# Side-chain replacements in a minibinder against a nuclear transport factor 2 family protein

The target is a nuclear transport factor 2 family protein from Pseudomonadota.

Target sequence: MKPFRTPVPRRAALRAALAAAALALAGCAGLQPLTTEQIVGQRAEARWDELIKGDFEKAWAYTQPGFRAIVKSGDYRKRFGSGQWLGAQIHQVKCQAERCTVSVRLTSRILAPKFAGQDIVGYVEETWVREDGQWWYYQAL

Starting binder sequence: SDEEKLRKMKKLFKKYNLSEEVIKKFMDMFEGYKAGKDYTVKDFVKLSEGFNQDAFKALQEVLEIIA

The predicted pose of the binder on its target:
Amino acid sequence: MKPFRTPVPRRAALRAALAAAALALAGCAGLQPLTTEQIVGQRAEARWDELIKGDFEKAWAYTQPGFRAIVKSGDYRKRFGSGQWLGAQIHQVKCQAERCTVSVRLTSRILAPKFAGQDIVGYVEETWVREDGQWWYYQAL
Amino acid sequence: SDEEKLRKMKKLFKKYNLSEEVIKKFMDMFEGYKAGKDYTVKDFVKLSEGFNQDAFKALQEVLEIIA
Repeated sequence: MKPFRTPVPRRAALRAALAAAALALAGCAGLQPLTTEQIVGQRAEARWDELIKGDFEKAWAYTQPGFRAIVKSGDYRKRFGSGQWLGAQIHQVKCQAERCTVSVRLTSRILAPKFAGQDIVGYVEETWVREDGQWWYYQAL
Repeated sequence: SDEEKLRKMKKLFKKYNLSEEVIKKFMDMFEGYKAGKDYTVKDFVKLSEGFNQDAFKALQEVLEIIA
């Protein structure tokens, strides 16, 4: 049995500490709030997970309210081609008070017959905005 | 035909609301393809530098049209 606790290996500066009695210290690690960058990064990752699964209605739910008032969830998939993303990894999140820039490492399959079976990796940027107490993916119309 | 490919590309440009800079890159690629240029995956990685999500998705569809 391991009676003692380990620091948290996170990109946020959290972590914190030790030994005895794993007591209150172990419990306190679970209470540290996420940074803005971690919150936005987790939401961006969740949206990409839905896009990769092809659940465009769930991905649509991450867009800002103004976009959702104009483009219905059932129409969101029309903005994406027939191609599939093989992977998405949040590379970097840089936040200001009301806006974050998220860099995403995308892997996609080239479907054109001449290049069939080859993949392309790109780093794309997306913008997240704070509105009504929540962070939303900014989808341009 | 090349005319049909161009028509499809123009619809794609509107679909993704692409910037003039991105459209120019895709049009240049189309002209290169018509001229017999032999593209590689590295060419597409370089072309896509600075693309946003929509432009990166559009690249995939452009390749399906012209290649």

Every structure described here, and every gain, loss or tie in binding, is a computational estimate rather than a measurement.

## Round 1: Q53N

Problem: Would Q53N, in helix 4, hurt the binder's grip on the target?

Solution: Yes, it is predicted to weaken binding. The binder's Gln53 rests against target Trp48 and hydrogen-bonds to target Tyr137. Asparagine is one carbon shorter and may not reach them, though this variant cannot be placed reliably on the target. The starting design remains the baseline.

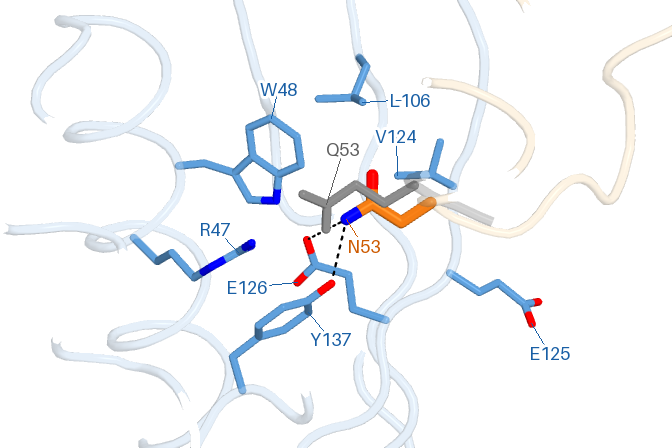
Q53N, with the old side chain in gray, the new one in orange, and target residues including Trp48 and Tyr137 in blue. The close-ups each come from a single predicted structure, whose polar contacts are dashed; the text goes by what most predictions agree on, which may be fewer bonds.

## Round 2: Q53M

Problem: Could you say whether Q53M is a favourable change for binding?

Solution: It is predicted to be neutral. Methionine gives up the hydrogen bond to target Tyr137 but lies against the target's Trp48, Trp85, Leu106 and Val124. Nonpolar contact plausibly makes up for the lost bond. The baseline keeps Gln53.

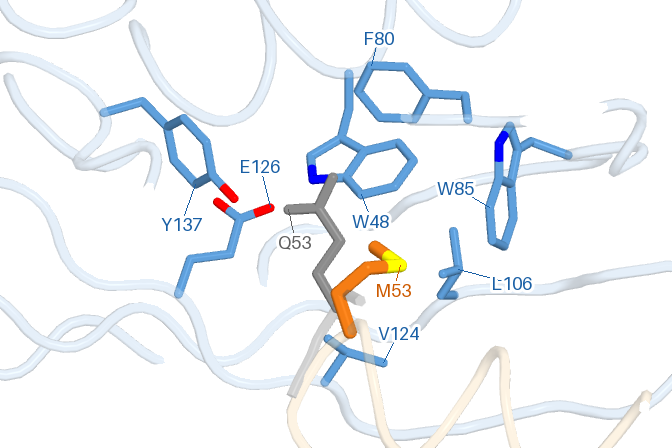
Q53M among target Trp48, Trp85, Leu106, Val124 and Tyr137.

## Round 3: E61D

Problem: Is the E61D variant better, worse or tied with the baseline?

Solution: Tied, by prediction. In helix 4, the binder's Glu61 hydrogen-bonds to the backbone of target Gly81, while the shorter aspartate bonds to target Ser82. With the charge unchanged, this appears to be an even trade, and Glu61 stays.

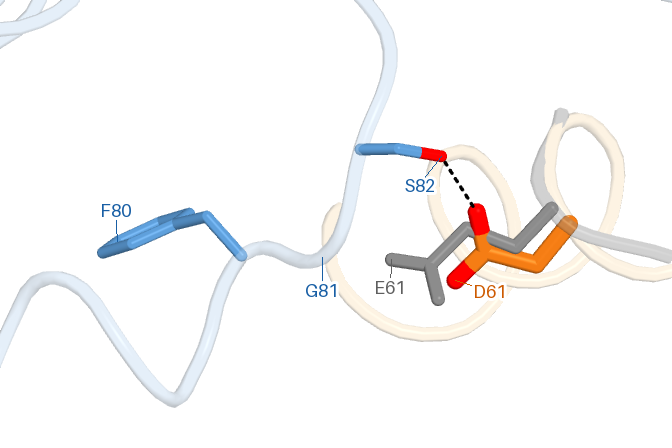
E61D beside target Phe80, Gly81 and Ser82.

## Round 4: F56Y

Problem: Does F56Y sacrifice binding strength?

Solution: Yes, predicted strength falls. The binder's Phe56, in helix 4, nestles against the target's strand residues Leu106, Ile120, Gly122 and Val124. Tyrosine's hydroxyl may be costly to bury on this nonpolar surface, but the variant has no dependable bound model to confirm that. Phe56 is retained.

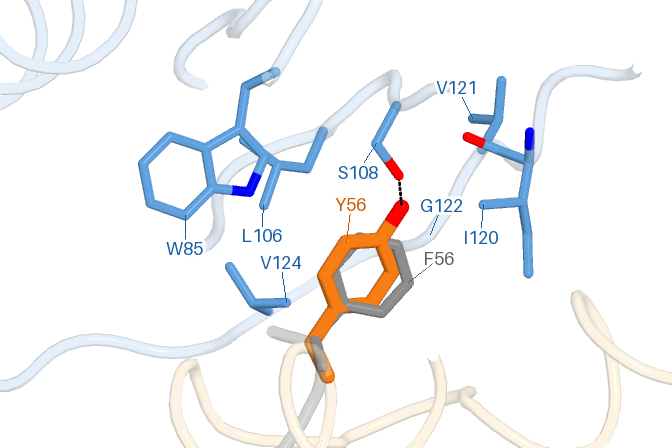
F56Y with target Leu106, Ile120, Gly122 and Val124.

## Round 5: Q60L

Problem: After Q60L, how well does this binder bind?

Solution: Far better than before, the prediction says. In helix 4, the binder's Gln60 hydrogen-bonds to target Ser108, whereas leucine only grazes the target's Ser108, Arg109, Ile110 and Ile120. Elsewhere, binder Val41 gains contact with target Ile110 and Ile120, and a backbone hydrogen bond forms between binder Phe51 and target Glu125.

Leucine's own light contacts hardly explain so large a gain. A compact nonpolar residue here may let the surrounding surfaces settle together. Q60L joins the baseline.

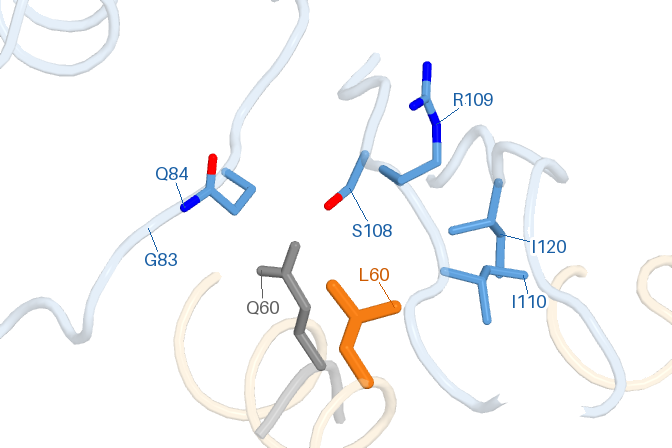
Q60L near target Ser108, Arg109, Ile110 and Ile120.

## Round 6: K57L

Problem: How does K57L affect the thermodynamic favourability of binding?

Solution: It is computed to be essentially unaffected. The binder's Lys57, in helix 4, skims target Gly83 and Trp85, while leucine sits against target Phe80 and Trp85. Those aromatic rings are reasonable partners for leucine, but the added contact brings no evident benefit. Lys57 stays.

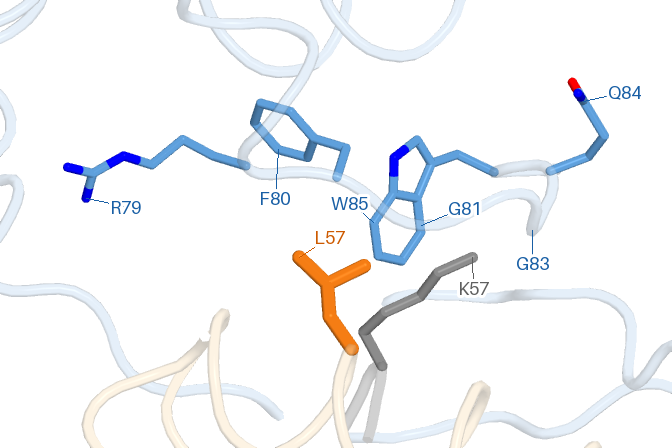
K57L alongside target Phe80, Gly83 and Trp85.

## Round 7: G50S

Problem: Would G50S loosen the binder's hold on the target?

Solution: Yes, weaker binding is expected. Gly50 lies in a binder loop, just brushing target Tyr123 and Glu125, and serine finds no lasting partner there. Although some contacts appear elsewhere, binder Phe51 loses its backbone bond to target Glu125, and binder Val41 parts from target Ile120. The loop may need a shape that glycine adopts more easily. The baseline keeps Gly50.

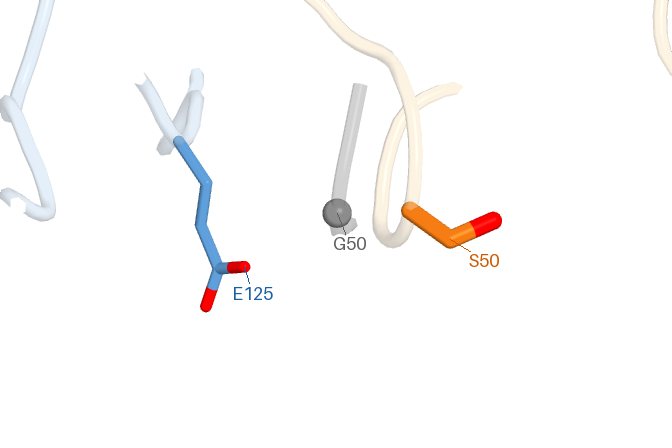
G50S near target Glu125.

## Round 8: F51M

Problem: Is F51M a favourable replacement for binding the target?

Solution: No, it is predicted to be unfavourable. At this binder loop position, both residues make the same backbone hydrogen bond to target Glu125, so the contacts do not explain the loss. Perhaps the rigid ring supports the loop better than flexible methionine does. Phe51 remains.

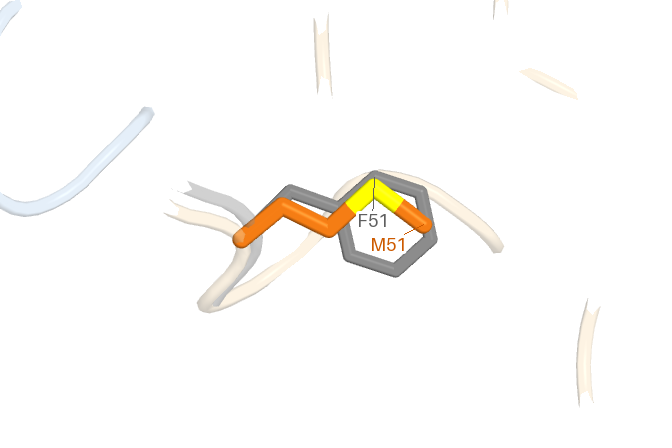
F51M, with no target residue close enough to be drawn.

## Round 9: L60M

Problem: Which tag fits the L60M variant: better, worse or tie?

Solution: Worse, as modelled. Methionine makes firmer contact with target Ile120 than the binder's Leu60 does, and binder Lys57 reaches target Gly81, but binder Val41 loses target Ile110. The longer, unbranched chain may disturb the neighbouring fit, which suggests that being nonpolar is not enough. Leu60 stays.

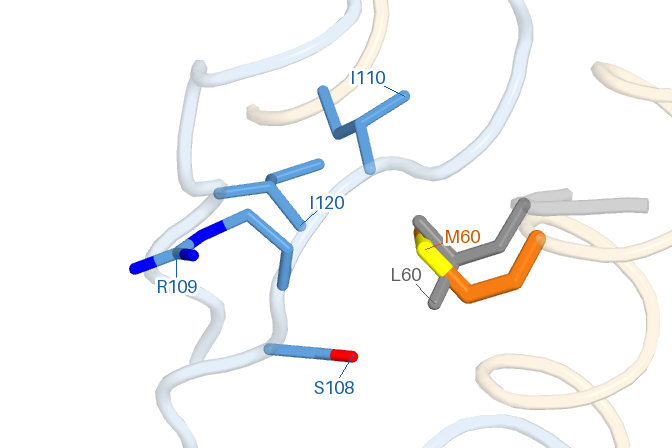
L60M with target Ser108, Arg109, Ile110 and Ile120.

## Round 10: V41I

Problem: Does V41I cost any binding strength?

Solution: No, predicted strength is about the same. From helix 3, the binder's Val41 meets target Ile110, Gln118 and Ile120, while the larger isoleucine meets target Phe115 instead. Either branched, nonpolar residue seems acceptable in this largely hydrophobic region. The baseline retains Val41.

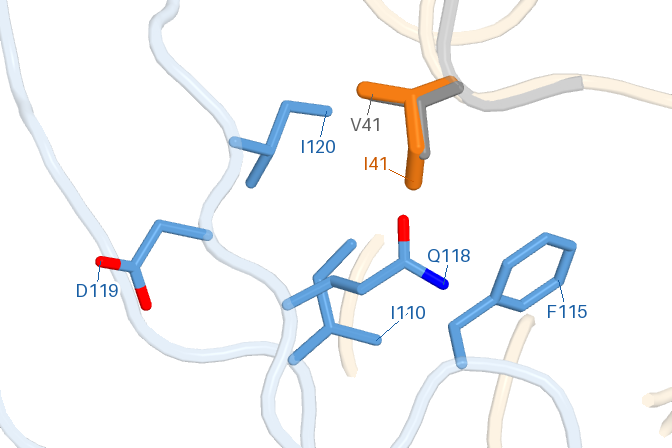
V41I among target Ile110, Phe115, Gln118 and Ile120.

## Round 11: L60E

Problem: How well does the binder bind once it carries L60E?

Solution: It is predicted to bind far less well. Where leucine makes only light contact, glutamate presses against target Ser108 and hydrogen-bonds to it. Despite some gains elsewhere, binder Val41 loses target Ile110 and binder Val45 loses target Ile120. Drawing a charge out of water beside these isoleucines probably costs more than the bond repays. Leu60 is kept.

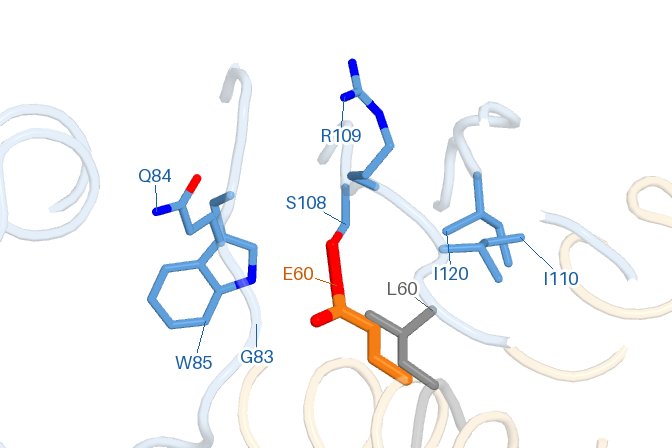
L60E beside target Trp85, Ser108, Ile110 and Ile120.

## Round 12: G50W

Problem: What does G50W do to the thermodynamic favourability of binding?

Solution: The computed favourability goes down. Tryptophan leans on target Glu125, which the binder's Gly50 scarcely reaches, so lost contact is not the explanation. Since both small serine and bulky tryptophan fare worse, glycine's backbone freedom may be what this loop needs. Gly50 stays.

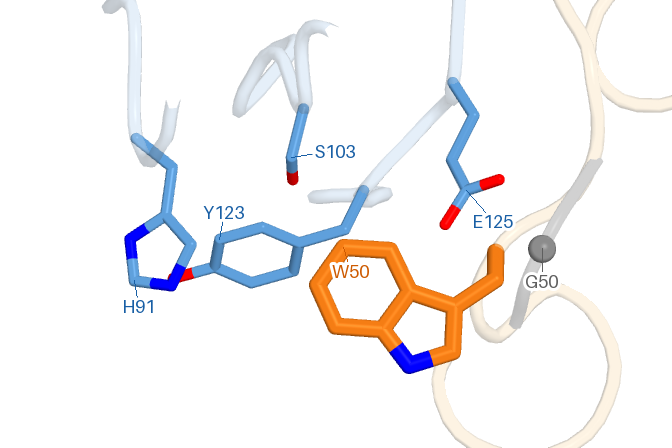
G50W near target His91, Ser103, Tyr123 and Glu125.

## Round 13: A67F

Problem: Would A67F hurt the binder's grip?

Solution: No, it is predicted to improve it. Ala67, at the binder's C-terminus, touches target Phe115. Phenylalanine keeps that contact and extends to target Lys114. Its broad ring probably covers more of this target loop, where an aromatic ring and lysine's hydrocarbon stem offer nonpolar surface. The baseline now carries Q60L and A67F.

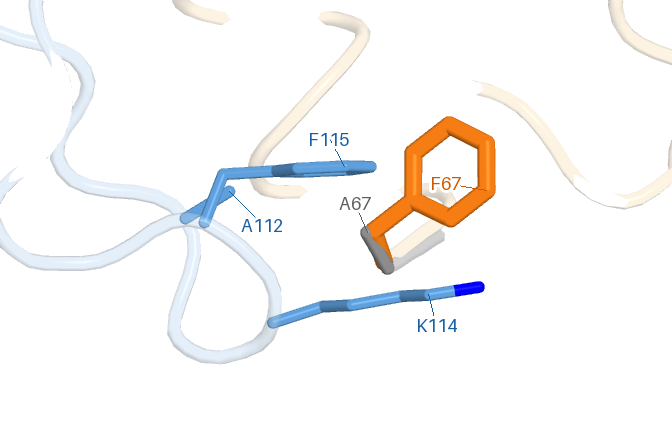
A67F with target Ala112, Lys114 and Phe115.

## Round 14: L60R

Problem: Could you say whether L60R favours binding?

Solution: It does not; the predicted effect is unfavourable. In the current baseline, Leu60 rests on target Ser108. Arginine also reaches target Trp85 and hydrogen-bonds to the backbone of target Gln84. However, the binder's Val41, Phe51 and Glu64 lose their respective links to target Ile120, Glu125 and Ala112. The long, charged chain seems to gain local contacts at the expense of the wider fit. Leu60 remains.

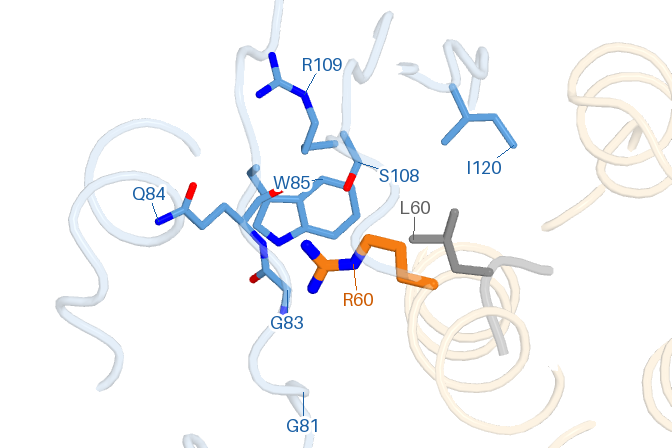
L60R among target Gln84, Trp85, Ser108 and Ile120.

## Round 15: V45E

Problem: Should the V45E variant be tagged better, worse or tie?

Solution: Better, by prediction. In helix 3, the binder's Val45 contacts target Ile120. Glutamate preserves that contact, lies along target Val121 and hydrogen-bonds to its backbone, while binder Leu60 gains target Trp85. Glutamate's stem probably stands in for valine as its tip satisfies an exposed backbone group on the strand. V45E enters the baseline.

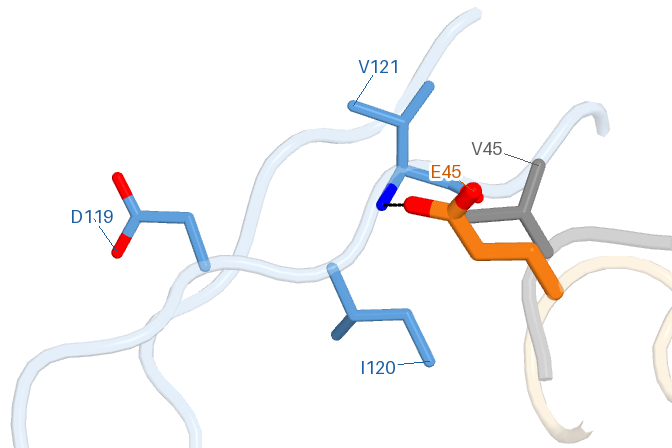
V45E alongside target Asp119, Ile120 and Val121.

## Round 16: E64Y

Problem: Is binding strength sacrificed by E64Y?

Solution: No, it is expected to be preserved. The binder's Glu64, in helix 4, lies against target Leu111, and tyrosine adds target Pro113. Covering more of this target loop brings no clear advantage, so Glu64 stays.

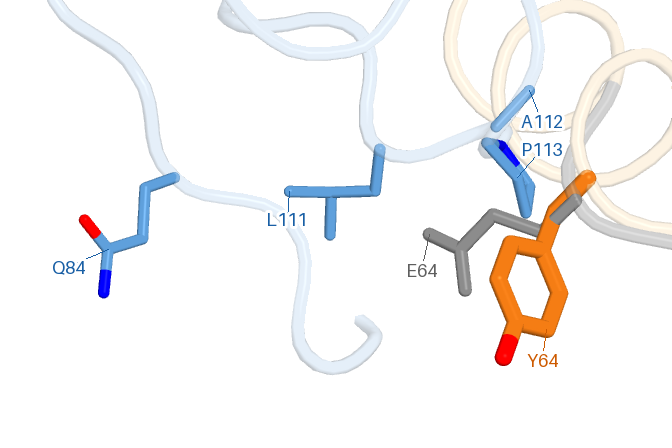
E64Y beside target Leu111, Ala112 and Pro113.

## Round 17: Y16F

Problem: After Y16F, how well does this binder bind?

Solution: About as well as before, according to the prediction. Tyr16, in binder helix 1, hydrogen-bonds to the backbone of target Gly81 in the starting design, but in the baseline it only brushes target Arg79 and Gly81. Phenylalanine keeps a faint contact with that arginine, and the tie suggests the hydroxyl contributes little. Tyr16 is retained.

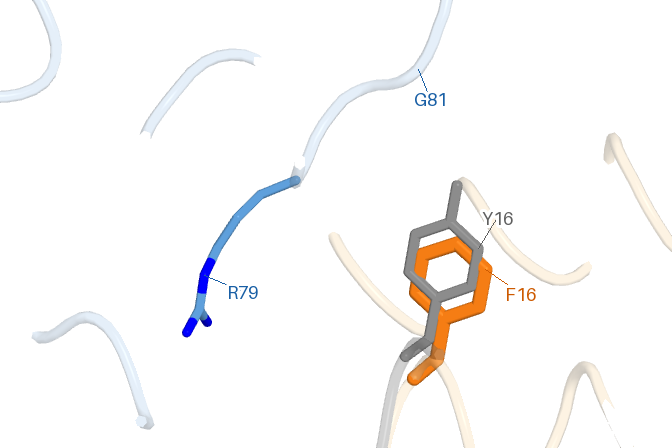
Y16F near target Arg79 and Gly81.

## What this target wants from a binder

The best design in the series combines V45E, Q60L and A67F. It is predicted to bind far better than the starting design, and its interface is modelled with confidence.

Final binder sequence: SDEEKLRKMKKLFKKYNLSEEVIKKFMDMFEGYKAGKDYTVKDFEKLSEGFNQDAFKALLEVLEIIF

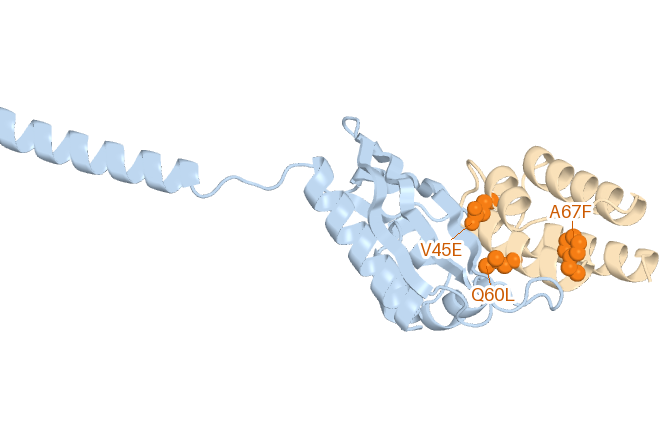
The whole final complex, with the target in pale blue, the binder in pale orange, and the V45E, Q60L and A67F side chains as orange spheres.

The predictions favour a nonpolar centre on binder helix 4, with Phe56 against target Trp85, Leu106, Ile120, Gly122 and Val124, and compact Leu60 against target Trp85 and Ser108. Binder position 53 appears to need the reach of glutamine or methionine beside target Trp48, and position 41 accepts valine or isoleucine.

Around that centre, they favour binder Glu45 bonding to the backbone of target Val121, and binder Phe67 covering target Lys114 and Phe115. The binder loop does best with Gly50 and Phe51, the latter pairing with the backbone of target Glu125. Binder Asp38 forms a salt bridge with target Lys114, and binder Phe44 meets target Phe115, though neither is tested by replacement. Binder positions 16, 57, 61 and 64 each tolerate the one alternative tried.

In the binder, the predictions argue against polar, charged or longer residues at 60, tyrosine at 56, asparagine at 53, methionine at 51, and serine or tryptophan at 50. An extra contact does not by itself improve predicted binding, especially when others are lost elsewhere.